Nanobody substitutions against a Nitrosomonas CRM domain-containing protein

The target is a CRM domain-containing protein from Nitrosomonas. The modelled site covers two helical stretches, nearby loops and strands, and the N-terminus. The binder is a 118-residue nanobody (VHH).

Target sequence: MLELDMALRRQLTASAHHLNPVVTIGKDGLAESIISELDRSLLKHELIKIKVLEGDRDQRTSLLEKICLSLNAAPIKQIGKILIIYRINPDKKNVETTALSISKSGFKPKRKPKPAQRMKKALPRK

Starting binder: EVQLVESGGGLVQPGGSLTLSCAASGFTISSYFMAWYRQAPGKKRELVAGVLSSGRPGYMDSVKGRFTISRDNAKNSVYLQMNSLRAEDTAVYYCAADDLSNIFIEYWGQGTLVTVSS

Folding the sequences together gives this model.
């Protein structure tokens, strides 16, 4: 699960306001195909909205945590039935910024999430 | 009757290692999201690591690189290898099973205590 500092979280929350949900999770839950679609959406858009049709508020919070853990994404916000998540795609940015040219064979982009220690304030599950 | 039974907890020095085991009975784990949670004294229970039915693992940031979750569907078991243990890893560790195809169905173990102290 990716941890972010509070300033970045506020900026991403504001940026997400105008987004439309890219994925809807219904009664079939978090199937493998949904996980794969979320992964592709994060690679393409980095910041996405998810609509969850089922469950109460606490169940949706638990689902947000499981999604972010499984995809190494940051939980940005939960608004009713909407979950907002973020994952930087280092291949999009590090390849462009690492114009080092020569040492790309076997090289992996290195974009580390910022430690967001304060985000560990208990999110209880039911 | 569904049951998850954790084992492998104990007292260990900082920098040490432990392997937690979770044996499931009364159901097969093959289609379940399997996870380890922990609850430190005075804190709320938190998700530490999880593994999808496909075998895809995930970790909270503070344990990434130190902990490894794995599943063995043939033995109906899940494991948490914990390395480079720190005092802040002290908690009761719980195994959980979540049927993600049937959102919000969860089974819980009774927990195993891990204490990291000099």
């Amino acid at each position: 699960m990716l941890e972010l500092d509070m300033a970045l979280r506020r900026q991403l929350t504001a940026s997400a306001h105008h987004l439309n949900p890219v994925v809807t999770i219904g009664k079939d839950g978090l199937a493998e195909s949904i996980i794969s679609e979320l992964d592709r959406s994060l690679l393409k858009h980095e910041l996405i909205k998810i609509k969850v049709l089922e469950g109460d508020r606490d169940q949706r919070t638990s689902l947000l945590e499981k999604i972010c853990l499984s995809l190494n994404a940051a939980p940005i916000k939960q608004i009713g039935k909407i979950l907002i998540i973020y994952r930087i795609n280092p291949d999009k940015k590090n390849v462009e910024t690492t114009a080092l040219s020569i040492s790309k064979s076997g090289f992996k982009p290195k974009r580390k999430p910022k430690p967001a220690q304060r985000m560990k304030k208990a999110l209880p599950r039911k | 009757e569904v049951q998850l039974v954790e084992s492998g907890g104990g007292l260990v020095q900082p920098g040490g290692s432990l392997t937690l085991s979770c044996a499931a009975s009364g159901f097969t784990i093959s289609s379940y999201f399997m996870a380890w949670y922990r609850q430190a004294p005075g804190k709320k229970r938190e998700l530490v690591a999880g593994v999808l039915s496909s075998g895809r693992p995930g970790y909270m940031d503070s344990v990434k690189g130190r902990f490894t979750i794995s599943r063995d569907n043939a033995k109906n078991s899940v494991y948490l290898q914990m390395n480079s243990l720190r005092a802040e890893d002290t908690a009761v560790y719980y195994c959980a099973a979540d049927d993600l195809s049937n959102i919000f169905i969860e089974y819980w173990g009774q927990g195993t205590l891990v204490t990291v102290s000099s």

All structures here, and every gain, loss or tie, are computed rather than measured. Numbering is sequential along each chain and follows no antibody scheme. Substitutions are always in the binder, and each round builds on the best design so far, called the reference.

Round 1 is Gly50Arg + Phe104Arg. Gly50 in CDR2 grazes target Leu69, and Phe104 in CDR3 rests against target Glu54, Gly55 and Gln59. The prediction flags this variant as probably far looser than the starting design. No reliable pose emerges, so the cause is uncertain: arginine may crowd the space at 50 or poorly replace the ring at 104.

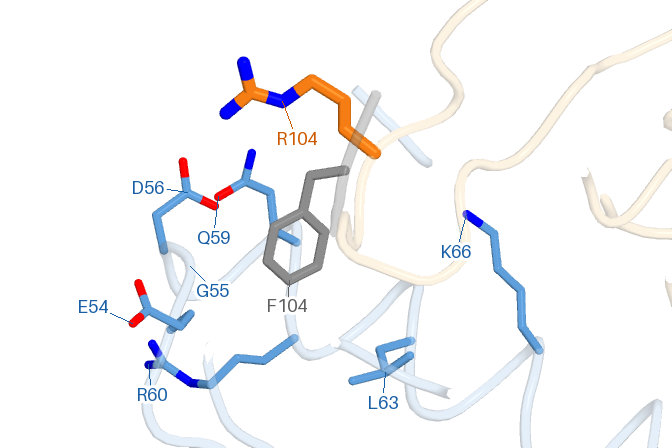
Phe104Arg overlaid on the earlier pose, with the old side chain gray, the new one orange and target residues, including Glu54, Gly55 and Gln59, blue. These views use one predicted model apiece and draw its polar contacts as dashes; the text follows the consensus of the predictions, so the two can differ.

Round 2 is Gly58Val + Phe104Tyr, changing the same ring and another CDR2 glycine that brushes target Leu69. Per the model, binding moves sharply downward from the reference. The variant has no dependable pose. Valine may need more room than position 58 offers, though this round cannot separate the two changes.

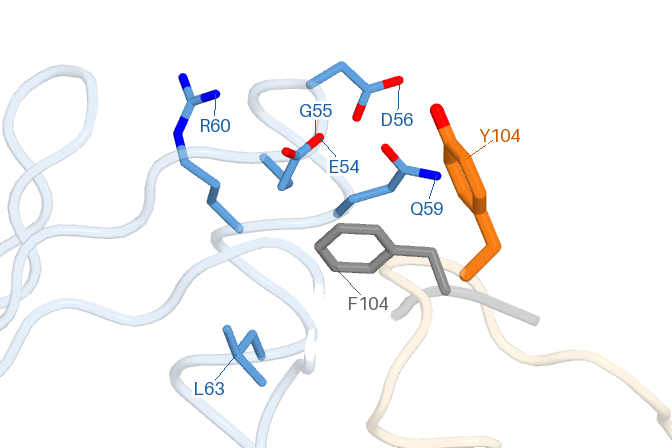
Phe104Tyr overlaid on the earlier pose, beside target Glu54, Gly55, Gln59 and Leu63.

Round 3 is Ser101Asn + Ile103Leu, in CDR3. Ser101 skims the target loop from Lys27 to Gly29, and Ile103 lies against target Gly29. Predicted binding strength seems higher than for the reference, and the pair is carried forward. Asn101 remains peripheral, while Leu103 keeps the Gly29 contact and reaches target Leu63. Leucine branches farther from the backbone, which may suit this hydrophobic spot, but its effect is not isolated.

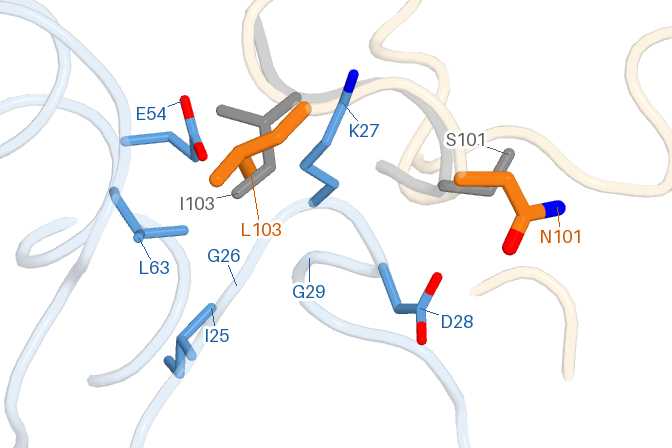
Ser101Asn + Ile103Leu with target Ile25 through Gly29, Glu54 and Leu63.

Round 4 is Phe33Trp + Pro57Thr + Phe104Tyr. Phe33 in CDR1 leans on target Lys66, Pro57 in CDR2 has no lasting contact, and Phe104 meets target Glu54, Gly55, Gln59 and Leu63. Where these substitutions are made, computed affinity climbs, and the variant becomes the reference. Trp33 stays on Lys66, Thr57 grazes target Ser70, and Tyr104 rests on Gln59. Binder Arg56 and Leu103 gain contact with target Leu71 and Glu54, respectively, suggesting a small resettling of the interface. Since Tyr104 is accepted here, Val58 is the likelier problem in round 2.

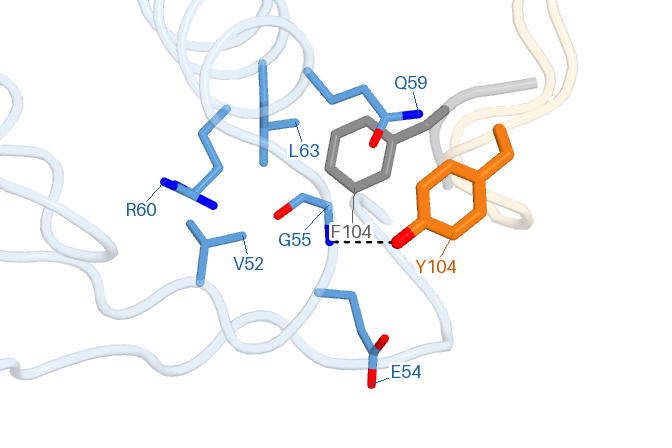
Phe104Tyr among target Val52, Glu54, Gly55, Gln59, Arg60 and Leu63.

Round 5 is Thr28Ser + Ser31Thr + Ile105Thr, at CDR1 and CDR3 positions without steady target contact. What the set produces is essentially unaltered predicted binding, so the reference stays. The new side chains also lack partners. Binder Met60 leaves target Met1 and Leu69 at no apparent cost.

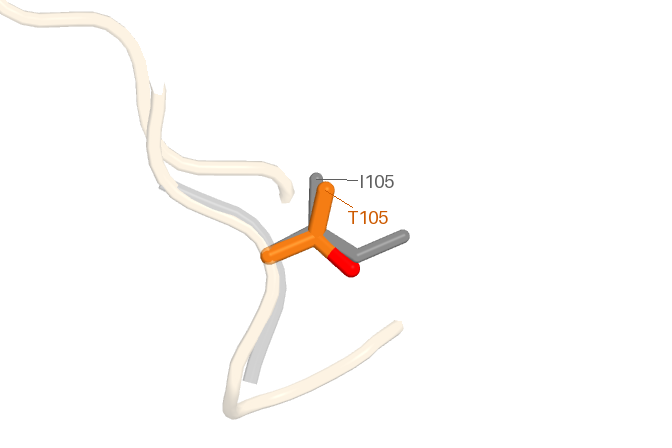
Ile105Thr, with the old binder overlaid on the new pose and no target residue near enough to draw.

Round 6 is Asn102Lys + Ile105Thr. Neither original CDR3 residue consistently touches the target. With the pair in place, modelled binding is stronger than for the reference, and both are kept. Neither new residue engages the target, so direct contacts do not explain the gain. The effect may be indirect: binder Tyr104 now lies against target Glu54 and hydrogen-bonds to its backbone, and binder Leu47 meets target Lys66, while Met60 again loses its contacts.

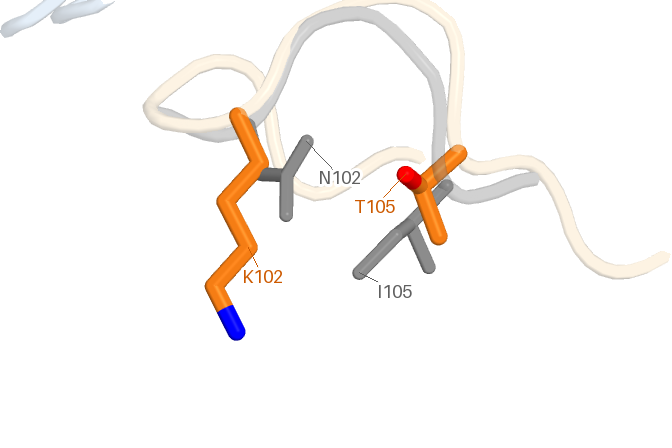
Asn102Lys + Ile105Thr, with no target residue close enough to show.

Round 7 is Ser54Gly + Arg56Gln, in CDR2. Ser54 lightly touches target Glu32. Arg56, although near the target's positive Arg87, forms a salt bridge with target Asp39, hydrogen-bonds to the target backbone at Ser70 and rests on neighbouring Leu71. The model flags the pair as probably much looser than the reference. Neither replacement holds a contact, and binder Tyr104 loses its hold on Glu54. Shorter, neutral glutamine cannot reproduce the salt bridge, a plausible cause, though glycine may also loosen the loop.

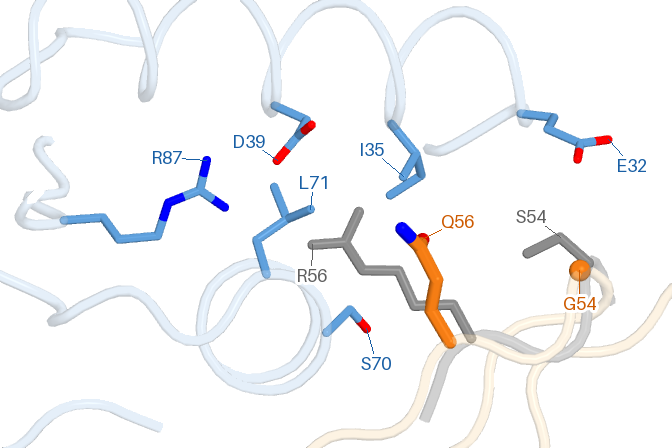
Ser54Gly + Arg56Gln near target Glu32, Asp39, Ser70, Leu71 and Arg87.

Round 8 is Trp33Phe + Tyr104Phe. Trp33 sits on target Lys66, and Tyr104 covers target Glu54, Gly55 and Gln59 while bonding to the Glu54 backbone. Per the model, binding moves neither up nor down appreciably, and the reference stands. The phenylalanines preserve the packing without the hydrogen bond, suggesting that an aromatic ring suffices at each position.

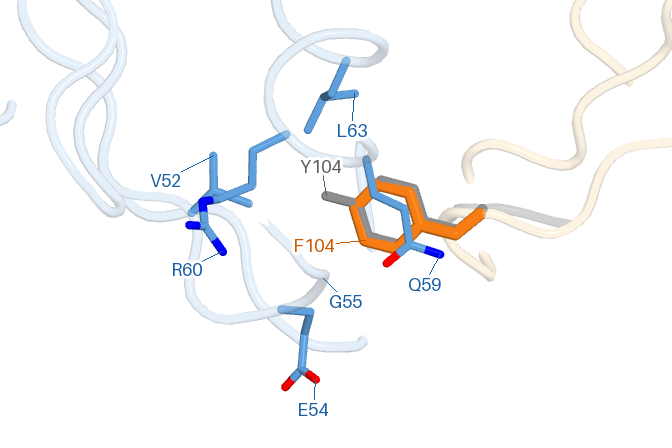
Tyr104Phe beside target Glu54, Gly55, Gln59 and Leu63.

Round 9 is Arg56His + Asp98Trp + Asn101Arg. Arg56 pairs with target Asp39, Asp98 in CDR3 pairs with target Lys66, and Asn101 skims the target loop around Asp28. Computed binding strength seems far lower than for the reference. His56 retains the bond to the Ser70 backbone, Trp98 lies against target Leu30, Leu63 and Lys66, and Arg101 makes only glancing contact. The salt bridges from 56 and 98 are gone, and added hydrophobic packing apparently cannot compensate.

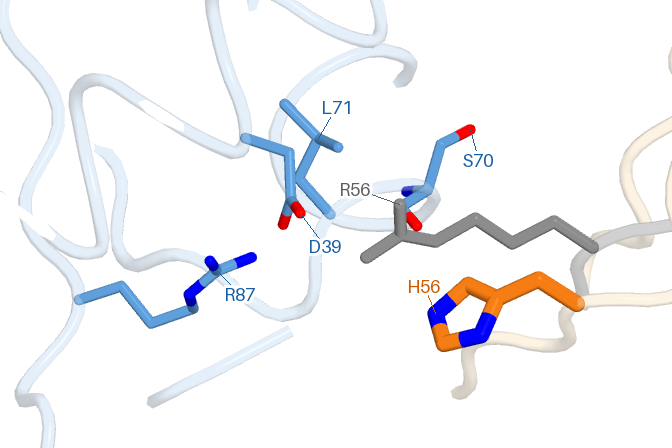
Arg56His with target Asp39, Ser70, Leu71 and Arg87.

Round 10 is Leu52Phe + Gly58Ile + Tyr59Gln, all in CDR2. Leu52 rests on target Ser70, Gly58 grazes target Leu69, and Tyr59 shares a backbone hydrogen bond with target Met1. Where these changes are made, expected affinity falls steeply below the reference. The binder cannot be placed with confidence. Extra bulk at 52 and 58 may hold it off the target helix, although losing the Tyr59 ring could also matter.

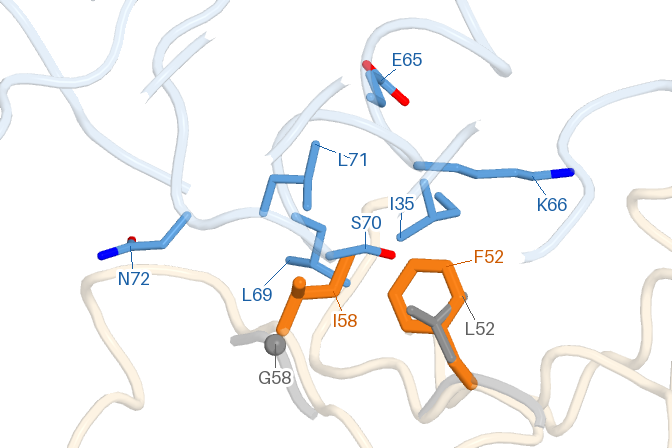
Leu52Phe + Gly58Ile overlaid on the earlier pose, near target Ile35, Lys66, Leu69 and Ser70.

Round 11 is Trp33Tyr + Leu52Val, replacing residues that touch target Lys66 and Ser70, respectively. The pair produces much weaker predicted binding than the reference. The pose is too uncertain to assign contacts. Valine may be too short to stand in for leucine, or the tyrosine hydroxyl may fit badly where phenylalanine and tryptophan are accepted.

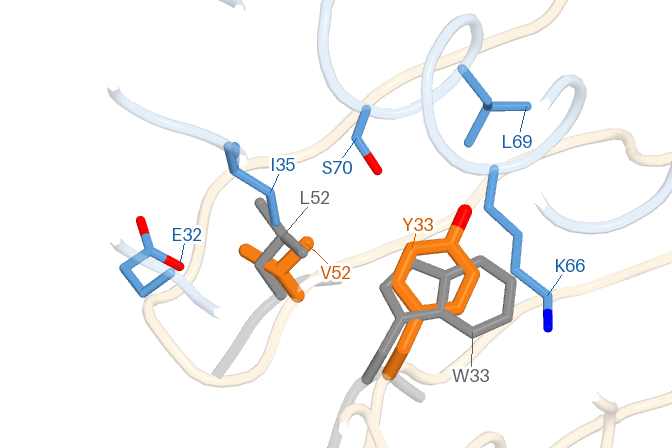
Trp33Tyr + Leu52Val with target Glu32, Ile35, Lys66, Leu69 and Ser70.

Round 12 is Leu100Pro + Leu103Ile + Tyr104Phe. Leu100 lies against target Leu30 and shares a backbone hydrogen bond with it, Leu103 touches target Ile25, Gly29, Glu54 and Leu63, and Tyr104 bonds to the Glu54 backbone. With these in place, modelled binding is about the same as for the reference, which is retained. Pro100 and Ile103 make backbone hydrogen bonds with target Gly29 and Lys27, respectively, and Phe104 reaches Leu63. CDR3 appears to find a comparable way of pairing with the target loop.

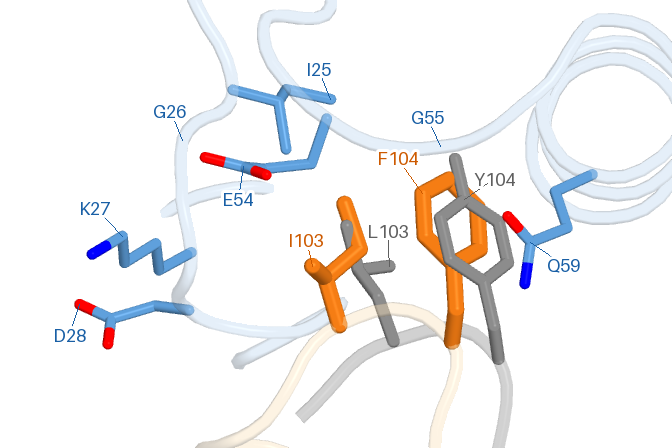
Leu103Ile + Tyr104Phe beside target Ile25 through Asp28, Glu54, Gly55 and Gln59.

Round 13 is Thr28Ser + Tyr104Phe. Thr28 has no steady partner, while Tyr104 covers target Glu54, Gly55 and Gln59. The prediction flags this variant as probably indistinguishable from the reference, and it is not adopted. Ser28 remains free, and Phe104 keeps the packing but loses the hydrogen bond. As in round 8, the hydroxyl looks dispensable.

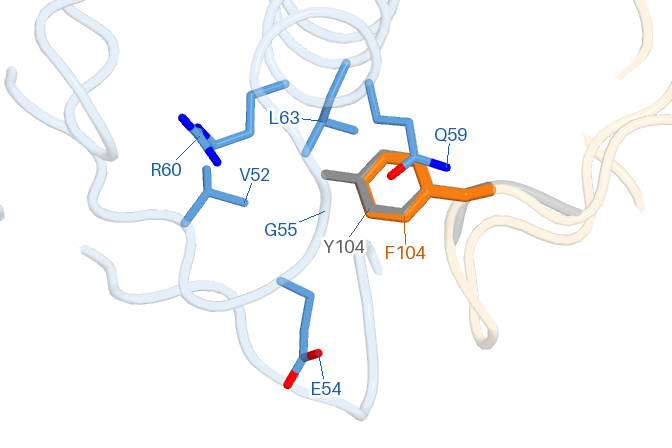
Tyr104Phe among target Val52, Glu54, Gly55, Gln59, Arg60 and Leu63.

Round 14 is Gly58Thr + Leu100Thr. Gly58 brushes target Leu69, and Leu100 holds target Leu30 through packing and backbone pairing. Per the model, binding drops far below the reference. No trustworthy pose results. Position 100 accepts proline in round 12, whereas every variant replacing Gly58 fares badly, so crowding at 58 is the likelier explanation, though a polar residue at 100 may contribute.

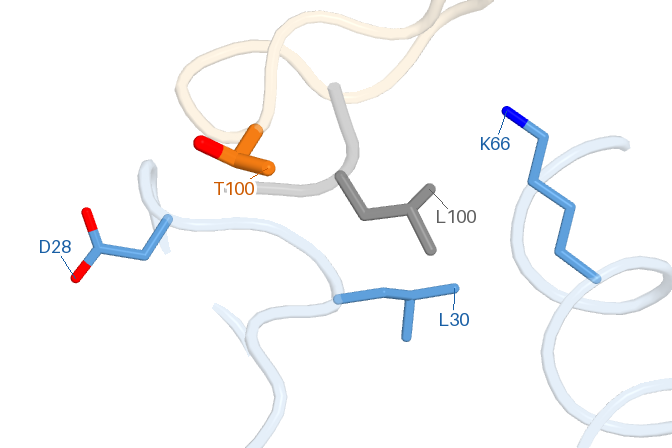
Leu100Thr near target Asp28, Leu30 and Lys66.

Round 15 is Leu52Arg + Arg56Lys + Tyr59Phe. Leu52 meets target Ser70, Arg56 engages target Asp39, Ser70 and Leu71, and Tyr59 pairs with the backbone of target Met1. Predicted binding strength seems lower than for the reference. The pose shifts, with Arg52 forming a salt bridge to target Glu32 and Phe59 keeping the backbone bond. Lys56 finds no steady partner, and binder Leu103 and Tyr104 leave target Leu63 and Glu54, respectively. Positive charge alone may be insufficient at 56, or Arg52 may pull the binder out of position.

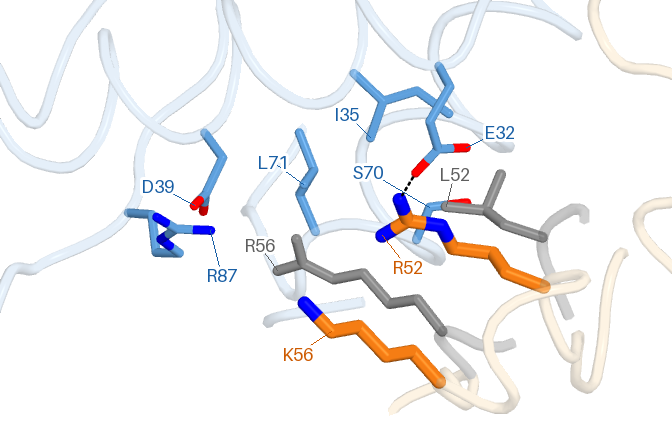
Leu52Arg + Arg56Lys with target Glu32, Asp39, Ser70, Leu71 and Arg87.

The best design overall comes from round 6 and carries Phe33Trp + Pro57Thr + Ser101Asn + Asn102Lys + Ile103Leu + Phe104Tyr + Ile105Thr. It has a confidently modelled interface and is predicted to bind far better than the start.

Final binder: EVQLVESGGGLVQPGGSLTLSCAASGFTISSYWMAWYRQAPGKKRELVAGVLSSGRTGYMDSVKGRFTISRDNAKNSVYLQMNSLRAEDTAVYYCAADDLNKLYTEYWGQGTLVTVSS

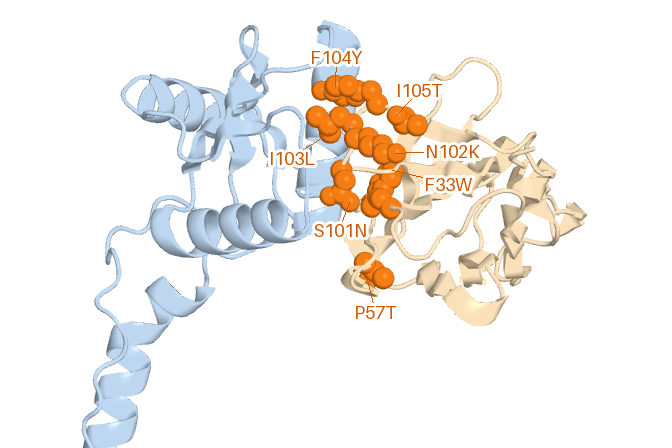
The final complex, with the target pale blue, the binder pale orange and side chains that differ from the start as orange spheres.

The predictions favor a binder that answers the target's charges: arginine at 56 for target Asp39 and the Ser70 backbone, and acidic Asp98 and Glu106 for target Lys66. Around these, they favor tryptophan or phenylalanine at 33 against Lys66, leucine at 52 against Ser70, an aliphatic residue such as leucine at 103, and tyrosine or phenylalanine at 104 over target Glu54, Gly55 and Gln59. The binder backbone also pairs with the target at position 59 and around 100. Binder Leu47, Asp61, Lys64 and Glu106 make contacts but are never varied, so their preferences are untested.

The predictions argue against replacing Gly58 with a branched side chain, putting arginines at 50 and 104 together, exchanging Leu52 or Arg56, or trading salt bridges for hydrophobic bulk. Each of these cautions is inferred from substitutions made in combination.